The target is a YhcH/YjgK/YiaL family protein from Streptococcus.

Target sequence: MEFYPSIDHANKHVLLDLIKPILADLDLLNLETGMHPVNDDLYFNVIQYESTIEDQRVWESHRREYDVHYIISGEERIYHNFLNQMSLGNYDTESDWQEMTGQKASELVLLPGNVLIFDKEDAHKTGLKVTDSVMIKKIVFKIAM

Starting antibody Fv: VH: EVKLLESGPGLVAPSESLSITCTISGFSILLVLVSWIRQPPGKGLEWLGVIRLLEIKYFNSLFKSRLSITRDNSKSQVFLEMDSLQTDDTAMYYCAKINRFGVLDYWGQGTSVTVSS VL: EIVMTQSPKFMSTSIGDRVNITCKATQNIYKELTWYQQKPGQSPQALIFLASKRNTGVPARFTGSGSGTDFTLTINNVKSEDLADYFCLQGSSDPQTFGSGTKLEIK

Backbone model:
């Protein structure tokens, strides 16, 4: 797991070097929700939802793709643990989505412009409120690993 | 259009080293994931190794001590090196691009390597 | 490492027949299996990925099935152009591993 205050702080990081020009070309205010393909091995999801309590969210990880989270607006609490500490549930091979149960080892609060990178060892529970429930708009880049 | 092209020495003497270059075009060199595969004459496919993002590398355990894979992003090239060649290393050698589903979706034409004195 | 046991090694069939080729993994690979076709003198090409999804341009007579450890490639209504070697590849863990291959000949 790697957490950066902005895209500009990760000089010579391969994953951030890949997404920085994409972000620079996007009209973030008018960006439509849903899947946005870039090429065969890189796409991003534009997600908009209301943050909520942890009992309404599911722990997840991915086996084939890096996640790079970028907050456009709102604020989001994210729980993290290492995959080997979790009880694995179902795996959806097509969507590359592994669900699981377990407890957090750490947590982060993401603000607009913050960048958070997960690899396959990073179990995460997203969409959590910080104080009050707010509307979150974010980008999640999916990069083939 | 994504293209991969292997370039190798053709003939190698026993106990010598092999170096094969894979040149990639039509795809971002920063994103490209490359596997190396070989096929001895009349036999099946043998997976040799992979270079993934962040310089993460894996090798077939039977060949691991003899294999090296490196990348030069400025030249859009990936290199396979194999030491201590024997006659049973005679094969067609391929580089192939792996996509996000783990599929080898683009293959080079292959380069023939013969190990003979 | 995951061992892939592919069967049969050789099959001789007639045009119009139905052919089954199997791959068995030594551990759960979910649906992370790709089938490749290699025609004589050519590089391999992906036919079926994620166990059951046809790659672009692959005729509907090619179907894939299975999950976990047991996988099948089925060729319905075999045609003369299906003369090839067929290989499975598990993509669940590195090192990736090929099945030993199946040579399909047309009578």
């Amino acid at each position: 797991m790697e957490f950066y205050p902005s895209i500009d702080h990760a000089n010579k990081h391969v994953l951030l070097d890949l997404i920085k020009p994409i972000l620079a070309d996007l009209d973030l205010l008018n960006l439509e929700t849903g899947m946005h393909p870039v090429n065969d091995d890189l796409y991003f999801n534009v997600i908009q939802y209301e943050s909520t309590i942890e009992d309404q969210r599911v722990w997840e990880s991915h086996r084939r793709e890096y996640d790079v989270h970028y907050i456009i607006s709102g604020e989001e609490r994210i729980y993290h643990n290492f995959l080997n500490q979790m009880s694995l549930g179902n795996y959806d091979t097509e969507s590359d989505w592994q669900e699981m149960t377990g407890q957090k080892a750490s947590e982060l609060v993401l603000l607009p412009g913050n960048v958070l990178i997960f690899d396959k060892e990073d179990a995460h529970k997203t969409g959590l409120k910080v104080t009050d429930s707010v509307m979150i708009k974010k980008i999640v880049f999916k990069i083939a690993m | 259009e994504v293209k991969l092209l292997e370039s190798g020495p053709g003939l190698v003497a026993p106990s010598e080293s092999l170096s094969i270059t894979c040149t990639i075009s039509g795809f971002s060199i920063l994103l490209v994931l490359v596997s190396w595969i070989r096929q001895p004459p009349g036999k099946g496919l043998e997976w040799l190794g992979v270079i993934r993002l962040l310089e993460i590398k894996y090798f077939n355990s039977l060949f691991k001590s003899r294999l090296s894979i490196t990348r030069d992003n400025s030249k859009s090239q990936v290199f396979l090196e194999m030491d201590s060649l024997q006659t049973d290393d005679t094969a067609m050698y391929y580089c192939a691009k792996i996509n996000r589903f783990g599929v080898l979706d683009y293959w080079g034409q292959g380069t023939s390597v013969t190990v003979s004195s | 490492e995951i061992v892939m046991t592919q069967s049969p090694k050789f099959m001789s069939t007639s045009i119009g027949d139905r052919v089954n080729i199997t791959c068995k993994a030594t551990q759960n690979i979910y649906k992370e299996l790709t089938w490749y076709q290699q025609k004589p003198g050519q590089s391999p090409q992906a036919l079926i990925f994620l166990a059951s999804k046809r790659n672009t341009g692959v005729p509907a007579r090619f179907t894939g099935s299975g999950s976990g450890t047991d996988f099948t490639l089925t060729i319905n209504n075999v045609k003369s152009e299906d003369l090839a070697d067929y290989f499975c590849l598990q993509g669940s863990s590195d090192p990736q591993t090929f099945g030993s291959g199946t040579k399909l000949e047309i009578k």

The site includes a hydrophobic patch (V14, L15, L18, L42, Y66 and I143 to M145), the acidic pair D40 and D41, the charged run R63, R64 and E65, and a stretch from G89 to E94. Antibody residues carry H: or L: for the heavy or light chain and are numbered sequentially along each chain. Target residues have no prefix. All structures and binding outcomes here are computed predictions, not measurements.

Each variant is built on and compared with the working design, the best so far, which is initially the starting Fv.

## Variant 1

Problem: Is it correct to say that H:L53P outperforms the working design in predicted binding?

Solution: Incorrect; it underperforms. In CDR-H2, proline keeps leucine's contact with Y66 and adds M145. Other contacts form too, but H:F27 loses N39 and H:L31 loses L42. Proline's rigid backbone may shift how the loops sit.

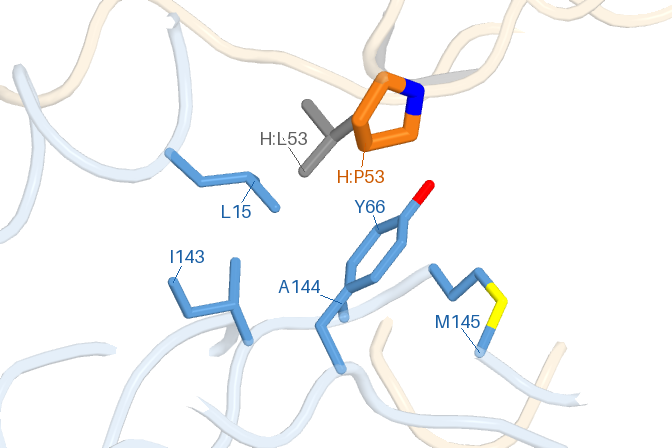
H:L53P near Y66 and M145, with the old side chain gray, the new one orange and target residues blue. Each close-up shows one of several predicted models, with close polar atoms joined by dashes; some don't hold up in repeat predictions, and the text doesn't count them.

## Variant 2

Problem: Does H:F27L improve predicted binding?

Solution: No; it is neither better nor worse. The CDR-H1 phenylalanine rests against N39 and D41, which leucine only grazes, and H:R100 loses its backbone hydrogen bond to D41. These contacts apparently contribute little here.

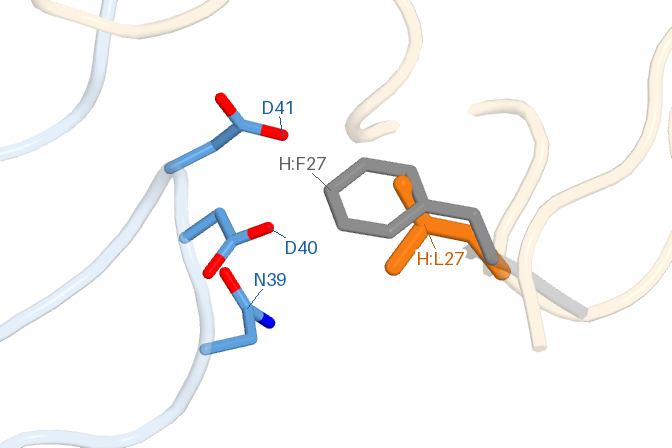
H:F27L beside N39, D40 and D41.

## Variant 3

Problem: Is H:F101L predicted to bind more strongly than the working design?

Solution: No, more weakly. This CDR-H3 phenylalanine only brushes R64 and E94, and leucine brushes R64 alone. Elsewhere, L:E32 gains a salt bridge to R64 and H:L31 loses L42. The contacts do not clearly explain the decline.

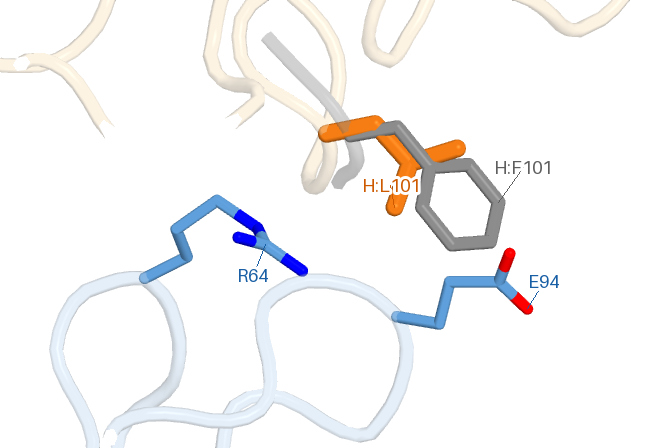
H:F101L beside R64 and E94.

## Variant 4

Problem: Following H:L54V/H:K97R/L:L50S/L:S92T, how does the binder compare with the working design?

Solution: It is predicted to bind far worse. No reliable pose emerges, so only the old contacts are known: H:L54 against V14 and Y66, H:K97 paired with D41, L:L50 against E94, and L:S92 hydrogen-bonded to R63. Disturbing any of them could be responsible.

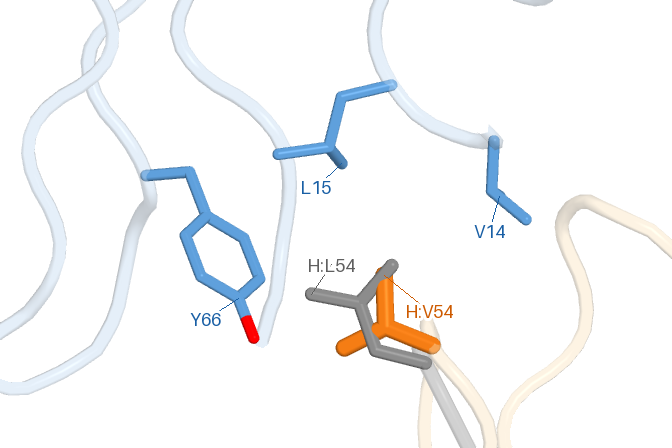
H:L54V overlaid on the working design's pose, near V14, L15 and Y66.

## Variant 5

Problem: How does H:L31F/H:L33V/H:Y106L/L:Y30G stack up against the working design?

Solution: Far behind in predicted binding, and its placement is uncertain. Previously H:L31 meets L18 and L42, H:L33 meets A144 and M145, H:Y106 skims D40, and L:Y30 lies against R63 and Y91. Glycine cannot replace that last side chain's packing, though its effect is not isolated.

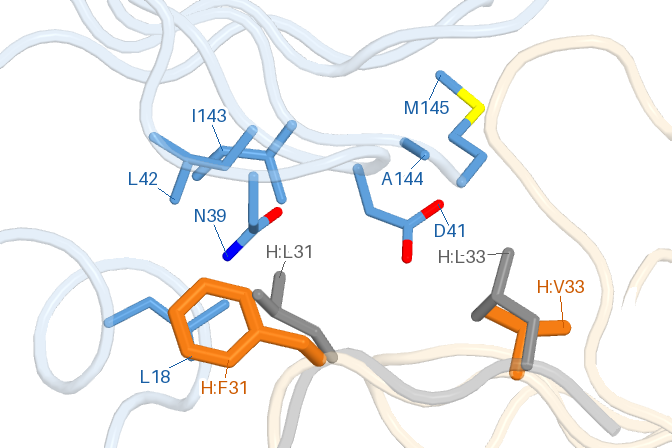
H:L31F/H:L33V near L18, L42, A144 and M145.

## Variant 6

Problem: Is it correct to expect H:L53P/H:K97L/H:Y106D/L:S92N to outperform the working design?

Solution: Incorrect; it is predicted to underperform badly, with no dependable pose. Besides repeating the unfavorable proline and altering a partner of R63, it removes the lysine that pairs with D41 and puts an acid near D40. Charge mismatch is one plausible contributor.

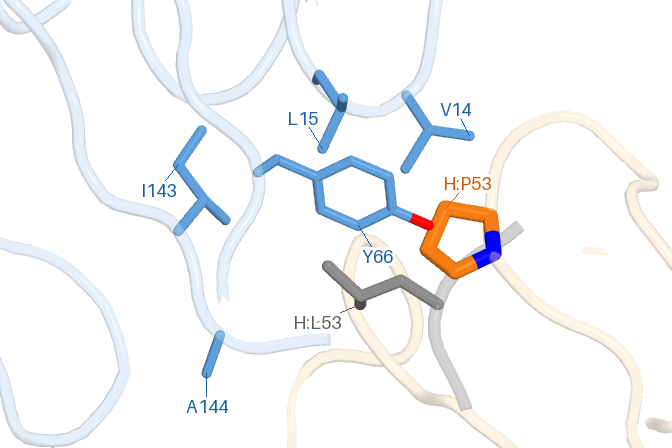
H:L53P near V14, L15 and Y66.

## Variant 7

Problem: Does H:L31Y/H:G102R/L:E32D/L:S92F represent an improvement in binding?

Solution: Yes, a predicted improvement, and it becomes the working design. Where glycine has no steady contact, H:R102 in CDR-H3 hydrogen-bonds to the R63 backbone and lies along R64. The shorter L:D32 moves its salt bridge from R63 to R64 and meets T93. L:F92 keeps the backbone hydrogen bond to R63 and trades serine's side-chain bond for packing. H:Y31 retains L18 but not L42.

Elsewhere, H:Y58 gains a hydrogen bond to K120, while H:L30 loses L18 and L:Y30 loses R63. A better fit around the target's two arginines may explain the gain, but no single substitution can be credited.

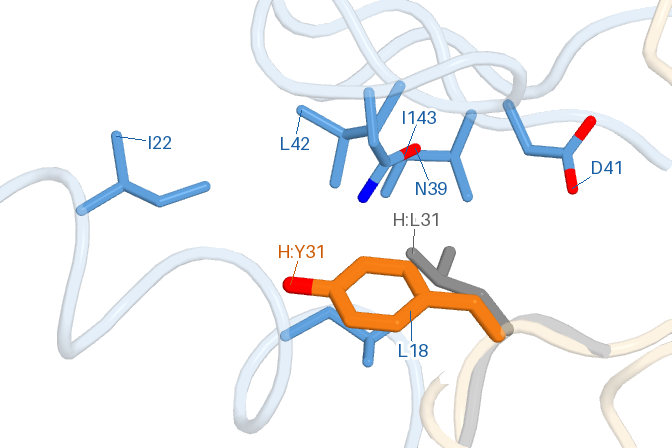
H:L31Y near L18, N39, D41 and L42.

## Variant 8

Problem: Is H:F27Y a stronger binder than the working design?

Solution: Yes, it is predicted to be stronger and is carried forward. The ring still rests on N39 and D41 but now hydrogen-bonds to both, and to the D41 backbone. H:Y31 also reaches N39, while H:L53 loosens from Y66. Since leucine and phenylalanine fare alike at position H:27, the benefit probably comes from the hydroxyl finding polar partners.

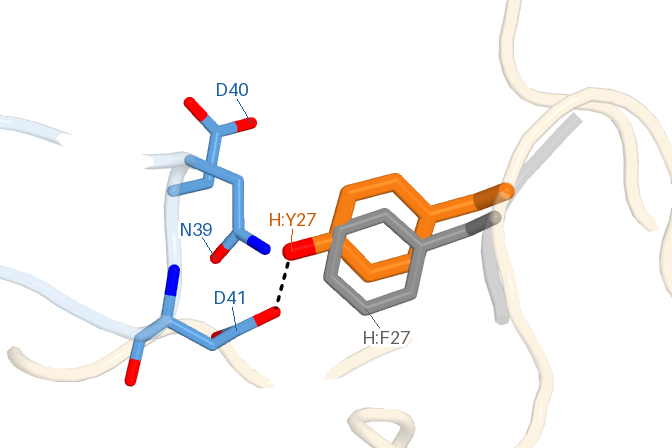
H:F27Y beside N39, D40 and D41.

## Variant 9

Problem: Following H:Y27F/H:R52L/H:L53F/H:R100K, how does binding compare with the working design?

Solution: It is predicted to be far worse, and the complex cannot be modelled reliably. The useful H:Y27 hydroxyl disappears, along with the arginines that engage M145 (H:R52) and Y43, R64 and E65 (H:R100). A bulky ring also replaces the loosely fitting H:L53. Their separate costs are unknown.

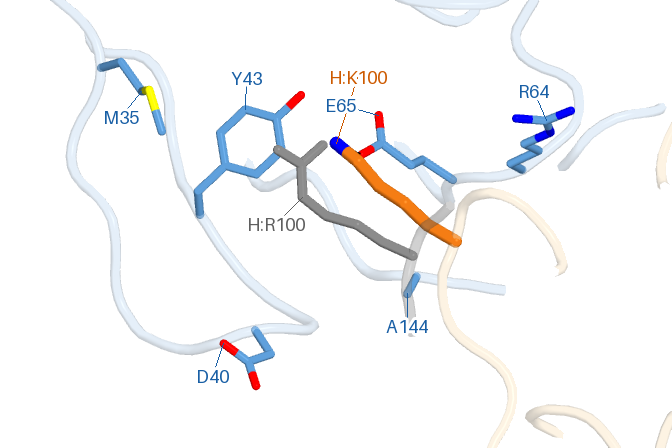
H:R100K near Y43, R64 and E65.

## Variant 10

Problem: How does H:L30Y/H:Y31L/H:Y106F/L:L50H stack up against the working design?

Solution: Roughly level in predicted binding. H:Y30 stays peripheral like the leucine before it, H:L31 holds L18 and L42 but loses N39, H:F106 gives up a faint contact with D40, and L:H50 keeps T93 but loses E94. New H:R100 contacts with D40 and D41 may offset these losses and that of the salt bridge between L:D32 and R64.

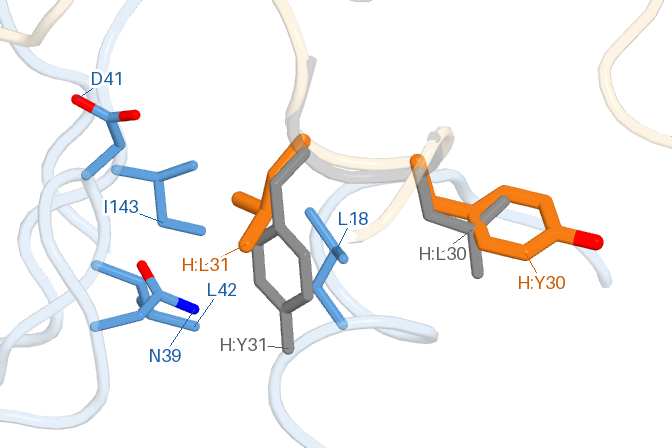
H:L30Y/H:Y31L near L18, N39 and L42.

## Variant 11

Problem: Is it correct to say that H:L33A outperforms the working design?

Solution: Incorrect; predicted binding is on par. Alanine gives up most of this CDR-H1 leucine's contact with A144 and M145, and H:R52 loses its bond to the M145 backbone. Added contacts from H:Y27 to D40 and from H:Y31 to D41 may compensate.

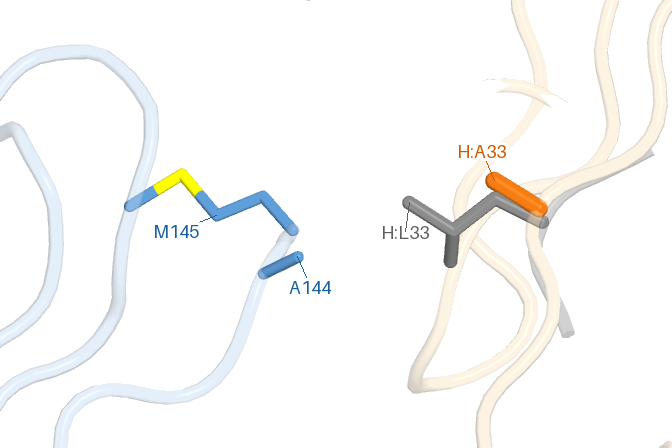
H:L33A beside A144 and M145.

## Variant 12

Problem: Does L:P95V improve predicted binding?

Solution: No; it is neither better nor worse. Neither residue steadily touches the target from this CDR-L3 position. Neighboring L:D94 gains a salt bridge with K120, without evident benefit.

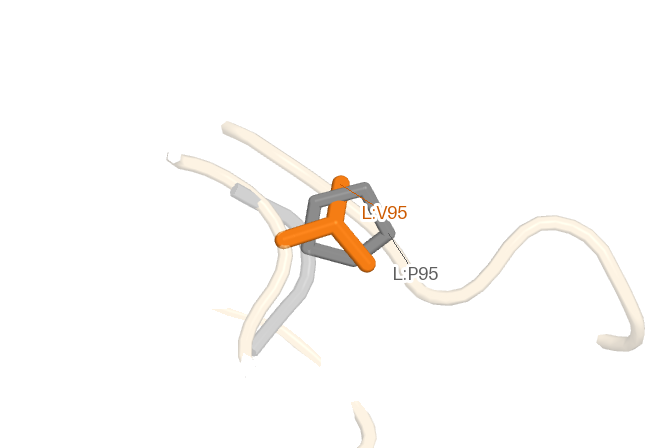
L:P95V, with no target residue close enough to draw.

## Variant 13

Problem: Is H:L33A/H:L53I/H:D105N/L:P95V a stronger binder than the working design?

Solution: Yes, it is predicted to be stronger, and all four substitutions are kept. Where leucine only skims the hydrophobic patch, H:I53 settles against Y66 and M145 and forms a backbone-to-backbone hydrogen bond with M145, although H:R52 loses its own bond there. H:N105 makes no steady contact but removes a negative charge near D40.

H:L33A and L:P95V are each neutral alone, so better packing at H:I53, relief of repulsion at H:N105, or both probably account for the gain.

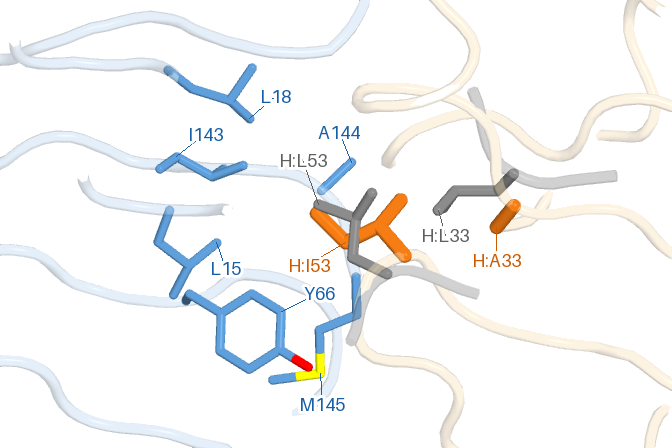
H:L33A/H:L53I near Y66, A144 and M145.

## Variant 14

Problem: Following H:L30I/H:Y31F/H:R100K/L:D94S, how does the binder compare with the working design?

Solution: It is predicted to bind far worse. H:I30 keeps L18, but H:F31 loses N39 and L:S94 forfeits the salt bridge to K120. H:K100 still pairs with E65 and meets A144, yet loses Y43 and the backbone bond to R64. Nearby, H:R102 stops packing against R64 while their like charges sit close. Arginine's flat guanidinium group may offer more than charge at H:100, though no variant isolates this.

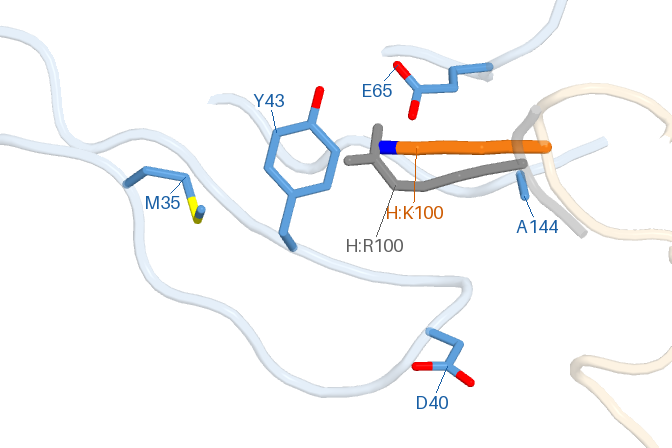
H:R100K near Y43, E65 and A144.

## Variant 15

Problem: How does H:K97N stack up against the working design?

Solution: Far behind in predicted binding. The lysine at the base of CDR-H3 forms a salt bridge with D41, whereas the short, neutral asparagine makes no steady contact. CDR-H1 also loses packing against L18, N39 and D41, suggesting that the bridge helps seat this whole region.

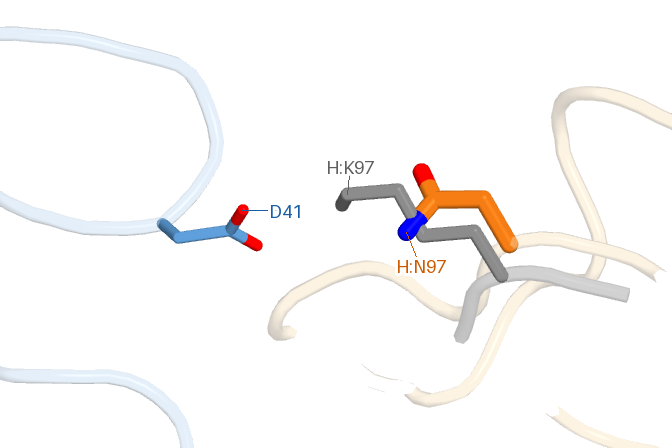
H:K97N beside D41.

## Variant 16

Problem: Is it correct to say that L:Y30W outperforms the working design?

Solution: Incorrect; predicted binding is on par, so tyrosine stays. Tryptophan in CDR-L1 keeps the contact with Y91 and adds hydrogen bonds to N90 and the Y91 backbone. L:D32 loses its salt bridge to R64, which may cancel the benefit.

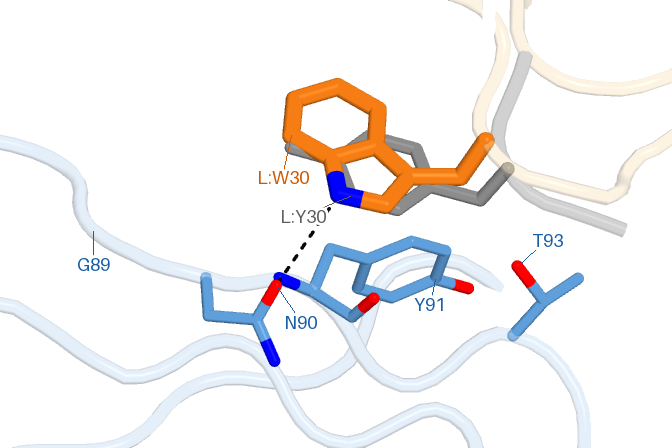
L:Y30W near N90, Y91 and T93.

## What the predictions favor

The best design overall is variant 13, predicted to bind far better than the start, with a confidently modelled interface. It carries H:F27Y/H:L31Y/H:L33A/H:L53I/H:G102R/H:D105N/L:E32D/L:S92F/L:P95V.

Final sequence: VH: EVKLLESGPGLVAPSESLSITCTISGYSILYVAVSWIRQPPGKGLEWLGVIRILEIKYFNSLFKSRLSITRDNSKSQVFLEMDSLQTDDTAMYYCAKINRFRVLNYWGQGTSVTVSS VL: EIVMTQSPKFMSTSIGDRVNITCKATQNIYKDLTWYQQKPGQSPQALIFLASKRNTGVPARFTGSGSGTDFTLTINNVKSEDLADYFCLQGFSDVQTFGSGTKLEIK

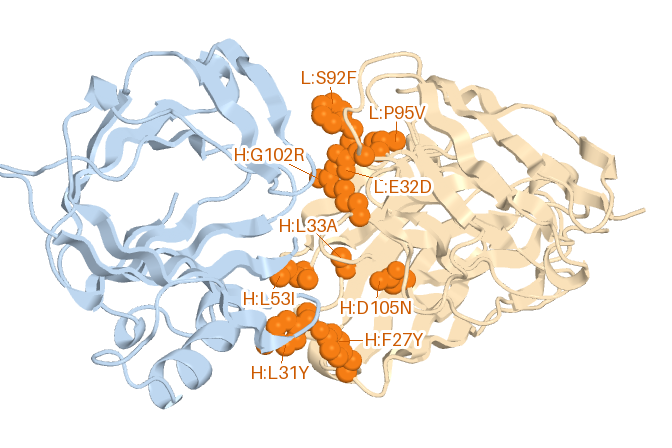
The final complex, with the target pale blue, the binder pale orange and side chains that differ from the start as orange spheres.

The clearest preferences lie around N39 to D41, where single substitutions favor lysine at H:97 for a salt bridge and tyrosine at H:27 for hydrogen bonds. A neutral residue at H:105 probably suits this acidic surface too.

Evidence elsewhere comes mostly from combined substitutions and modelled contacts. The hydrophobic patch takes aliphatic side chains at H:53 and H:54, and tyrosine or leucine at H:31. The run from R63 to E65 is served by arginines at H:100 and H:102, an acid at L:32 and phenylalanine at L:92. An aromatic at L:30 covers Y91, while L:K53 and L:D94 complement E94 and K120. Alanine at H:33 and valine at L:95 are tolerated.

The predictions argue against removing the charge at H:97, placing proline at H:53, or trimming H:F101 to leucine and, less certainly, against exchanging H:R100 for lysine.